Client: The target is a bacterial UBC core domain-containing protein.

Target sequence: MEAIEELRQTFSDGTVTFDSDGAGGAWVTINAVDLGPVYEQETSWIAFQITFPYPEADVYPLFVRPDLRRKDGAAHRDGFQSVTWGPHGVPGTQLSRRSNRLDPAIDTAATKVLKVLKWLNEQ

Starting minibinder: MPTEEEIRVAAIREAYRSLGLPVPSRSIKRPDEFDYSSLSPNTVRDLLLAAEIFFRRRLRAAQ

This is the structural model for those sequences.
Amino acid sequence: MEAIEELRQTFSDGTVTFDSDGAGGAWVTINAVDLGPVYEQETSWIAFQITFPYPEADVYPLFVRPDLRRKDGAAHRDGFQSVTWGPHGVPGTQLSRRSNRLDPAIDTAATKVLKVLKWLNEQ
Amino acid sequence: MPTEEEIRVAAIREAYRSLGLPVPSRSIKRPDEFDYSSLSPNTVRDLLLAAEIFFRRRLRAAQ
Repeated sequence: MEAIEELRQTFSDGTVTFDSDGAGGAWVTINAVDLGPVYEQETSWIAFQITFPYPEADVYPLFVRPDLRRKDGAAHRDGFQSVTWGPHGVPGTQLSRRSNRLDPAIDTAATKVLKVLKWLNEQ
Repeated sequence: MPTEEEIRVAAIREAYRSLGLPVPSRSIKRPDEFDYSSLSPNTVRDLLLAAEIFFRRRLRAAQ
């Protein structure tokens, strides 16, 4: 699927894997993305579902490592939640960043991931 | 038919919009005219990655 190829081209330093969601979409994982200077951890995996209506449906929510921790010791701001996610009940931190102005003709899963990573760096 | 340079400028402008940044003026005509100095290095990296996505998509559409 073209979204997976675009993710692989964009995040070429990591491995992109996916599995069918059983409903015409996919669960996708990028095994390593940089978290930036806010967090104790330098990297995390990032996972999300590309659902059957994509690109008409937003890629939302996204998930990262369950032990995500700020360097300053403060609690996470709004938009973070400890959860179990996905078809196998994996522990994770949910990132709840809806796209308020989704443009299905232009916006992609890869550009959404970049937008969320920018948001993480701005925490 | 737009030049590769014009496609690149349009792609960079789309990347600004996509990342929620104020979109630079349409008076910018060449890719090297964009000023990134107010943006953090991580933001510049993400912007250029997004711009490459939009550039490749526009090139494919022109083929």

Consultant: Every structure and binding effect discussed here is a model prediction, not an experimental finding.

Client: Could the binder replacement R56G cost it some of its grip on the target?

Consultant: Yes, the predicted grip loosens. This removes a long, positive side chain from the binder's second helix. Neither design has a reliable placement on the target, so contacts cannot explain the loss. The starting design remains the current lead.

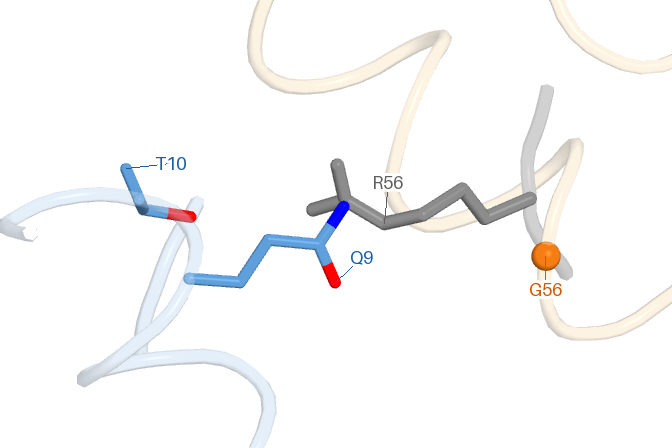
R56G is shown with the old side chain in gray, the new one in orange, and target Q9 and T10 in blue. Throughout, dashed lines are the polar contacts of just the one model drawn; the discussion ignores those that don't recur across predictions.

Client: Would R8Y, in the binder's first helix, be a gain or a loss for binding?

Consultant: A predicted loss. An aromatic ring takes the place of a positive charge, but the binder still has no dependable pose to interpret.

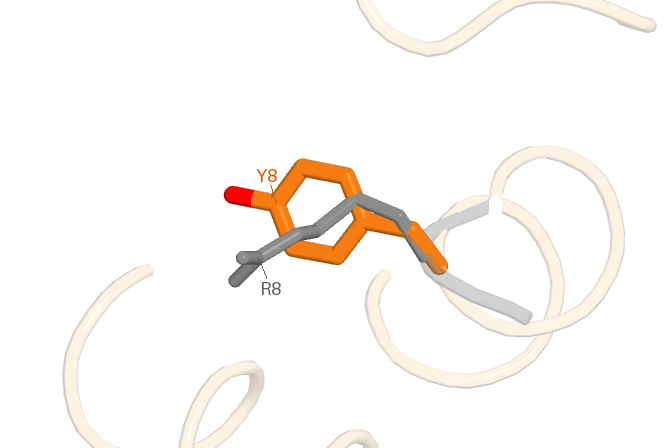
R8Y is shown with no target residue close enough to draw.

Client: Does N42D, in the second helix, weaken or strengthen the association?

Consultant: It weakens the modelled association. A neutral amide becomes a negative group of similar size. With the docking uncertain before and after, the cause is unclear.

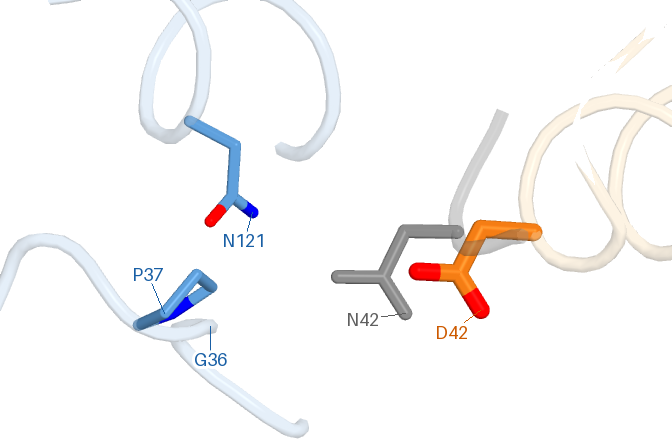
N42D is shown with target G36, P37 and N121.

Client: Should I expect S18A to boost binding?

Consultant: No, expect a decline. The binder's first helix loses a hydroxyl, though neither design settles clearly enough to identify a partner for it.

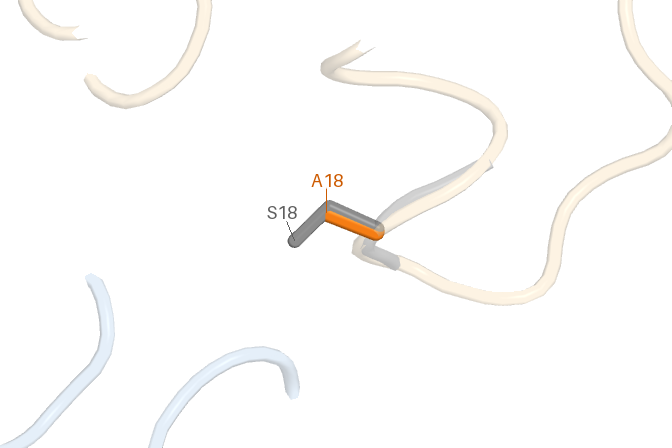
S18A is shown with the old binder laid onto the new pose and no target residue within drawing range.

Client: Does A50W cost us anything in binding?

Consultant: No cost; predicted binding roughly holds. The much larger side chain on the second helix brings no convincing pose, and the current lead is unchanged.

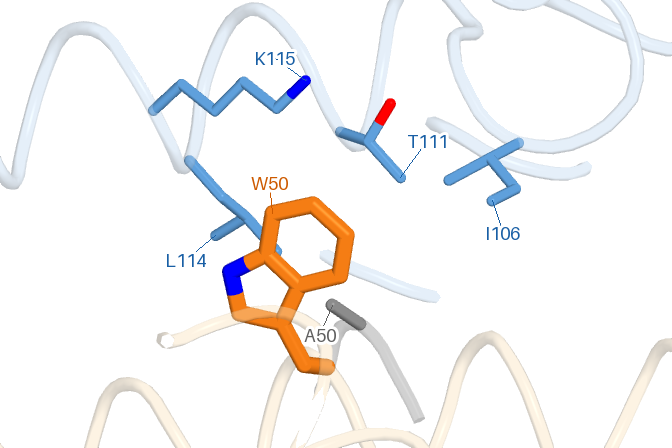
A50W is shown with target I106, T111, L114 and K115.

Client: Could D46Y cost the binder some of its grip?

Consultant: No, the predicted grip tightens greatly, and a well-defined pose emerges. On the second helix, Y46 rests against target L114, L117, K118 and N121, and hydrogen-bonds to N121. The ring probably suits this helical patch because it can cover the leucines and the lysine's carbon chain while still offering a polar group. Short, charged aspartate gives little such cover. This design becomes the current lead.

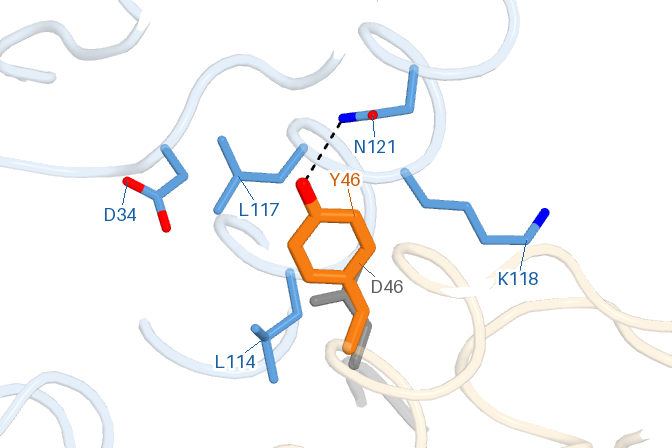
D46Y is shown with target D34, L114, L117, K118 and N121.

Client: Would adding M1G be a gain or a loss?

Consultant: A large predicted loss. Neither residue at this loop position touches the target consistently, yet the pose shifts. Binder L19 loses its contact with target L114 and its backbone hydrogen bond to K118. Binder N42 gives up its hydrogen bond to target N121 and meets L117. The contacts do not explain why changing the binder's first residue has this effect.

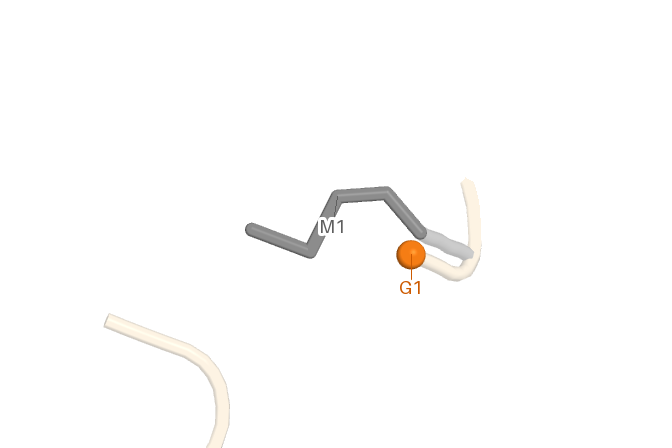
M1G is shown with the old binder laid onto the new pose and no target residue near enough to draw.

Client: Does F54L weaken or strengthen the association?

Consultant: It strengthens the predicted association. Both side chains reach from the second helix to I106 in a target loop, so the contact changes lie elsewhere. Binder E14 and R17 now also meet target I106, and binder S18 hydrogen-bonds to target D107. Meanwhile, binder L19 releases target K118, and binder R45 leaves target D34. The smaller leucine may keep the nonpolar contact while letting the first helix approach the loop. The current lead now carries D46Y and F54L.

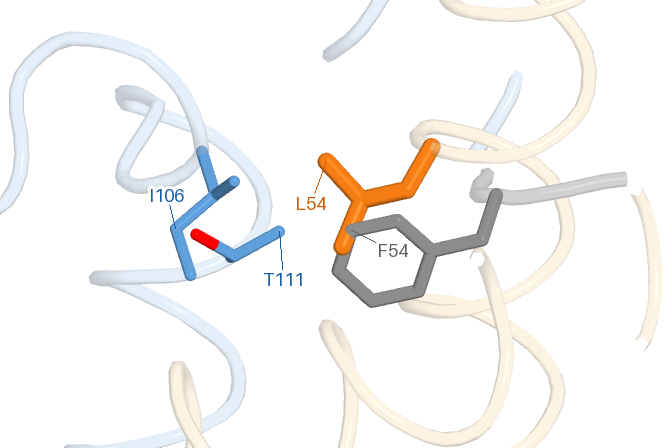
F54L is shown with target I106 and T111.

Client: Should I expect a boost from S18Q?

Consultant: No, expect a steep decline. Like serine, glutamine hydrogen-bonds to target D107 and T111, and it also presses against both. However, binder R17 and L54 lose target I106. Binder R17 gains a salt bridge with target D107, but binder E14 brings its negative charge close to that same aspartate. The longer side chain probably disrupts a close fit that serine allows.

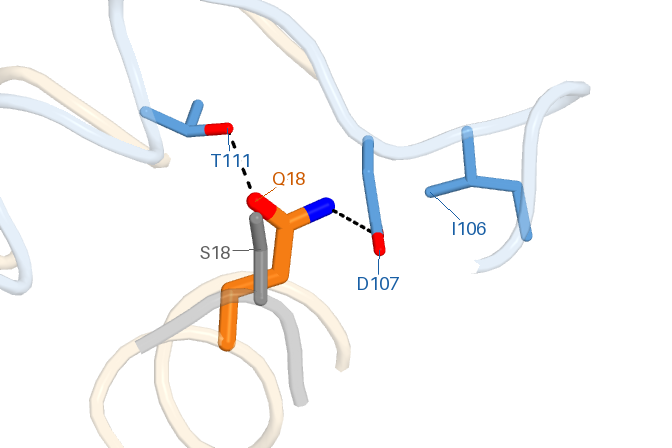
S18Q is shown with target I106, D107 and T111.

Client: Does L19K cost us any binding?

Consultant: Yes, much of the predicted binding is lost. In the current lead, L19 on the first helix lies against target L114 and K115. With lysine there, the binder has no reliable pose. The likely problem is trading a nonpolar contact for a positive charge beside the target's own lysine.

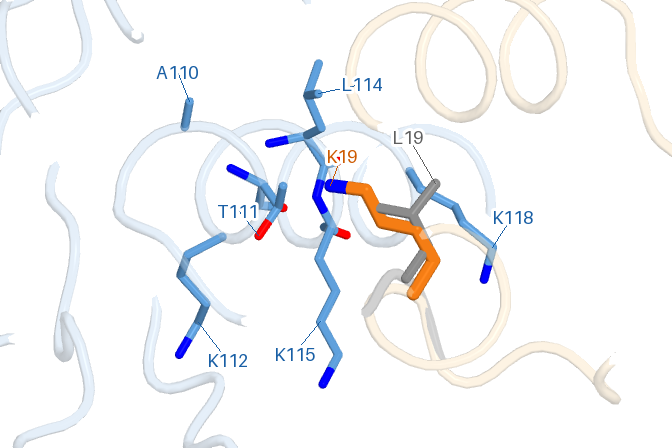
L19K is laid onto the earlier design's pose, with target residues including T111, L114, K115 and K118.

Client: Could Y46R cost the binder some grip?

Consultant: Yes, the modelled grip loosens. Arginine keeps tyrosine's contacts with target L114, L117 and K118 and its hydrogen bond to N121, even adding one to the backbone of target D34. But binder N42 loses its hold on target N121. A neutral ring probably fits this patch better than a flexible, charged chain.

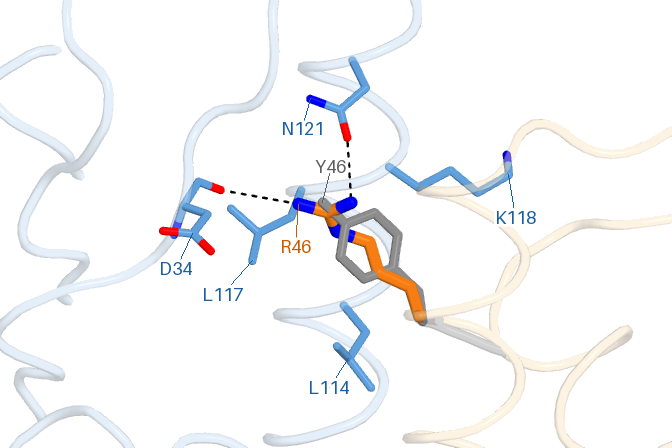
Y46R is shown with target D34, L114, L117, K118 and N121.

Client: Would R57H be a gain or a loss for binding?

Consultant: A computed loss. On the second helix, R57 forms a salt bridge with target E6 and leans on T108. Histidine makes only a hydrogen bond to E6. Being shorter and mostly neutral, it is probably a poorer partner for that acid, and contacts gained elsewhere do not compensate.

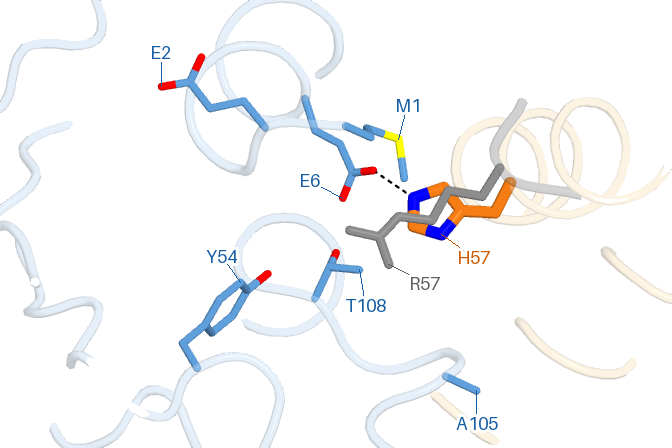
R57H is shown with target residues including E2, E6, A105 and T108.

Client: Does I53N weaken or strengthen the association?

Consultant: It weakens it sharply in the prediction. I53, on the second helix, nestles against target E6, T10 and A110. Asparagine exchanges that packing for a hydrogen bond to E6, and the pose shifts. Binder E14 and R17 leave target I106, binder S18 loses its bond to target D107, and binder E14 approaches the like charge of target D103. This suggests that nonpolar bulk at position 53 helps align the whole binder.

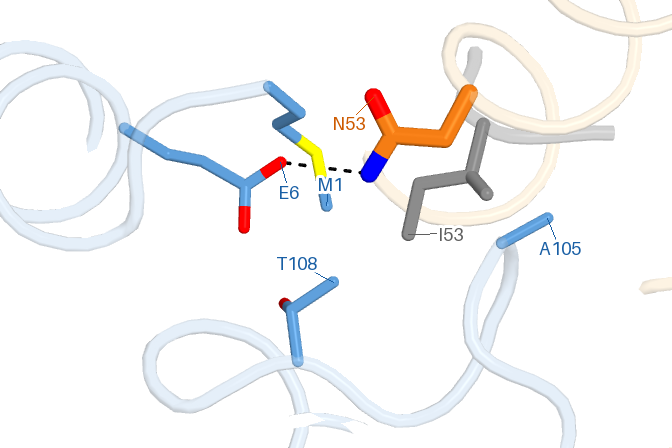
I53N is shown with the old binder laid onto the new pose, beside target M1, E6, A105 and T108.

Client: Should I expect L54N to boost binding?

Consultant: No, a decline is predicted. Leucine sits against target I106, whereas asparagine only grazes target T111. Binder R17 also loses I106, and binder S18 loses its hydrogen bonds to target D107 and T111. Since leucine also outperforms phenylalanine, this position appears to prefer a medium-sized nonpolar side chain.

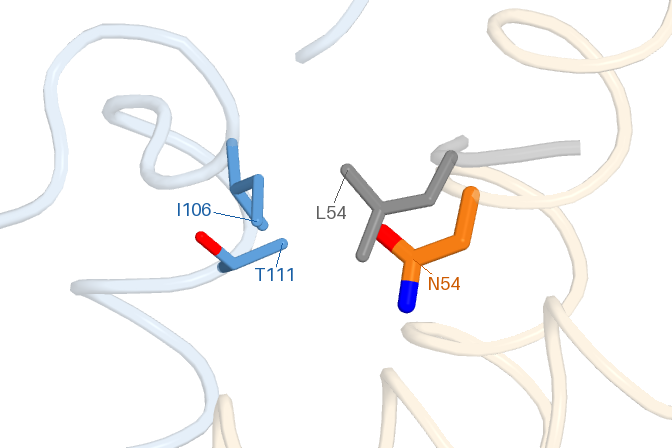
L54N is shown with target I106 and T111.

Client: Does L21G cost us anything?

Consultant: No cost; modelled binding stays about level. L21, in a binder loop, touches target K118, while glycine makes no lasting contact. That touch seems dispensable, perhaps because binder T43 and Y46 also meet the same lysine. The current lead keeps its leucine.

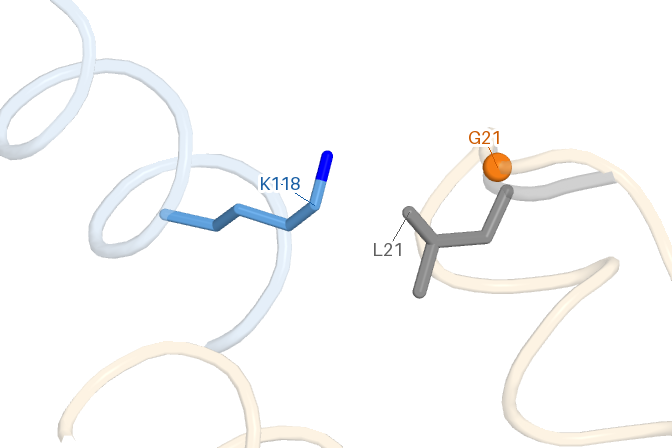
L21G is shown with target K118.

Client: Could Y46E cost the binder some of its hold?

Consultant: Yes, the predicted hold loosens. Glutamate still contacts target L114, L117 and K118 and hydrogen-bonds to N121, but binder N42 loses its own bond to N121. Either charge at position 46 thus does worse than tyrosine, which supports the idea that these leucines prefer a broad, uncharged partner.

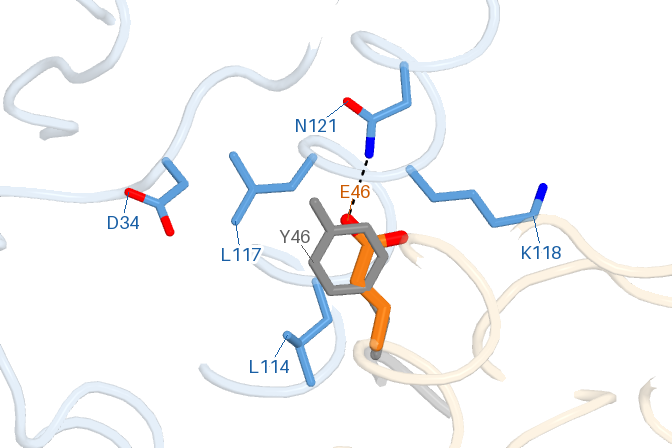
Y46E is shown with target D34, L114, L117, K118 and N121.

Client: Would I53M be a gain or a loss?

Consultant: Neither one, by prediction. Methionine keeps target E6 and trades T10 and A110 for T108. Nearby contacts rearrange, with binder L49 leaving target T10 and binder L54 leaving target I106. Another sizeable nonpolar side chain seems to serve about equally well, and the current lead stands.

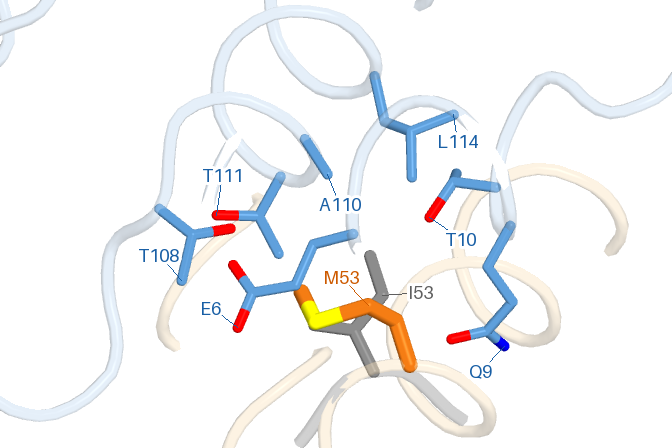
I53M is shown with target residues including E6, T10, T108 and A110.

Client: Does L49K weaken or strengthen the association?

Consultant: It does neither in the model. At this second-helix position, lysine preserves leucine's contacts with target T10 and L114 and adds a hydrogen bond to the T10 backbone. Its carbon chain probably stands in for leucine while its charged tip finds a polar partner. The replacement is not carried forward.

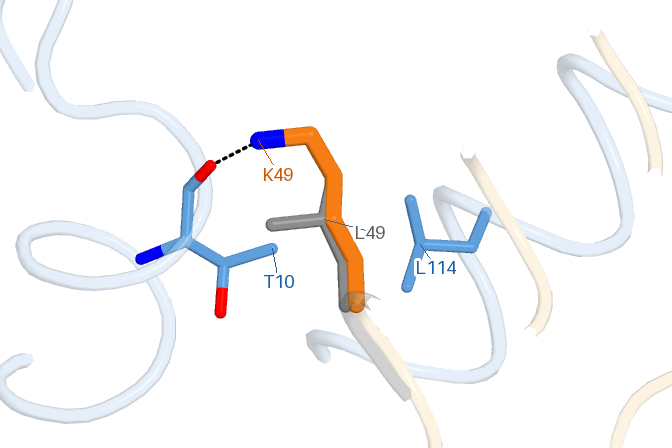
L49K is shown with target T10 and L114.

Client: Should I expect I53Q to boost binding?

Consultant: No, expect a decline. Glutamine touches target E6, T108 and A110 and hydrogen-bonds to E6 and T108, but loses isoleucine's contact with T10. Its length may preserve more packing than asparagine does, explaining the milder loss. Since similarly sized methionine is tolerated, polarity is the likely drawback.

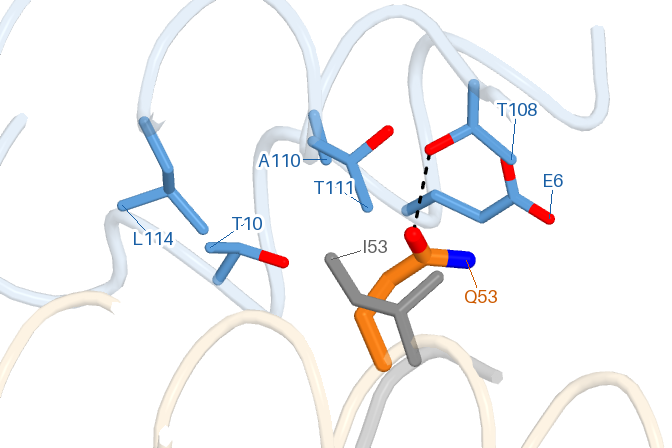
I53Q is shown with target residues including E6, T10, T108 and A110.

Client: Which design is best overall?

Consultant: The one carrying D46Y and F54L. It is predicted to bind far better than the start, with a confidently modelled interface.

Final sequence: MPTEEEIRVAAIREAYRSLGLPVPSRSIKRPDEFDYSSLSPNTVRYLLLAAEILFRRRLRAAQ

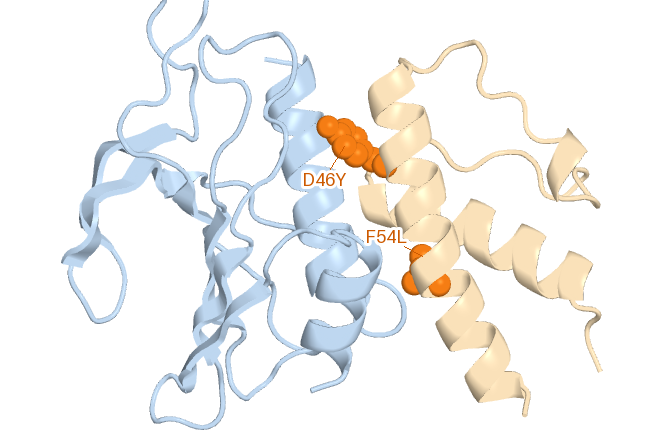
The final complex shows the target in pale blue and the binder in pale orange, with the D46Y and F54L side chains as orange spheres.

Client: What does this target want from a binder?

Consultant: The predictions favor nonpolar packing from both binder helices, bordered by polar contacts. The clearest preference is tyrosine at binder position 46, covering target L114, L117 and K118 and bonding to N121. They also favor leucine at 19 against target L114 and K115, leucine at 54 against target I106, and isoleucine or methionine at 53 beside target E6.

Around that core, they favor a small serine at binder position 18 for target D107 and T111, and arginine at 57 for target E6. Binder N42 and R56 hydrogen-bond to target N121 and Q9, respectively, and look worth keeping, although their replacements come only from designs without a settled pose. Binder R60 pairs with target E2, but its contribution is untested. Binder position 21 tolerates glycine, and 49 tolerates lysine.

On the binder, the predictions argue against charge at 46, lysine at 19, polar amides at 53 or 54, extra bulk at 18 or 54, and, for unclear reasons, glycine at position 1. An added hydrogen bond alone is no sign of better predicted binding, especially when it displaces nonpolar packing.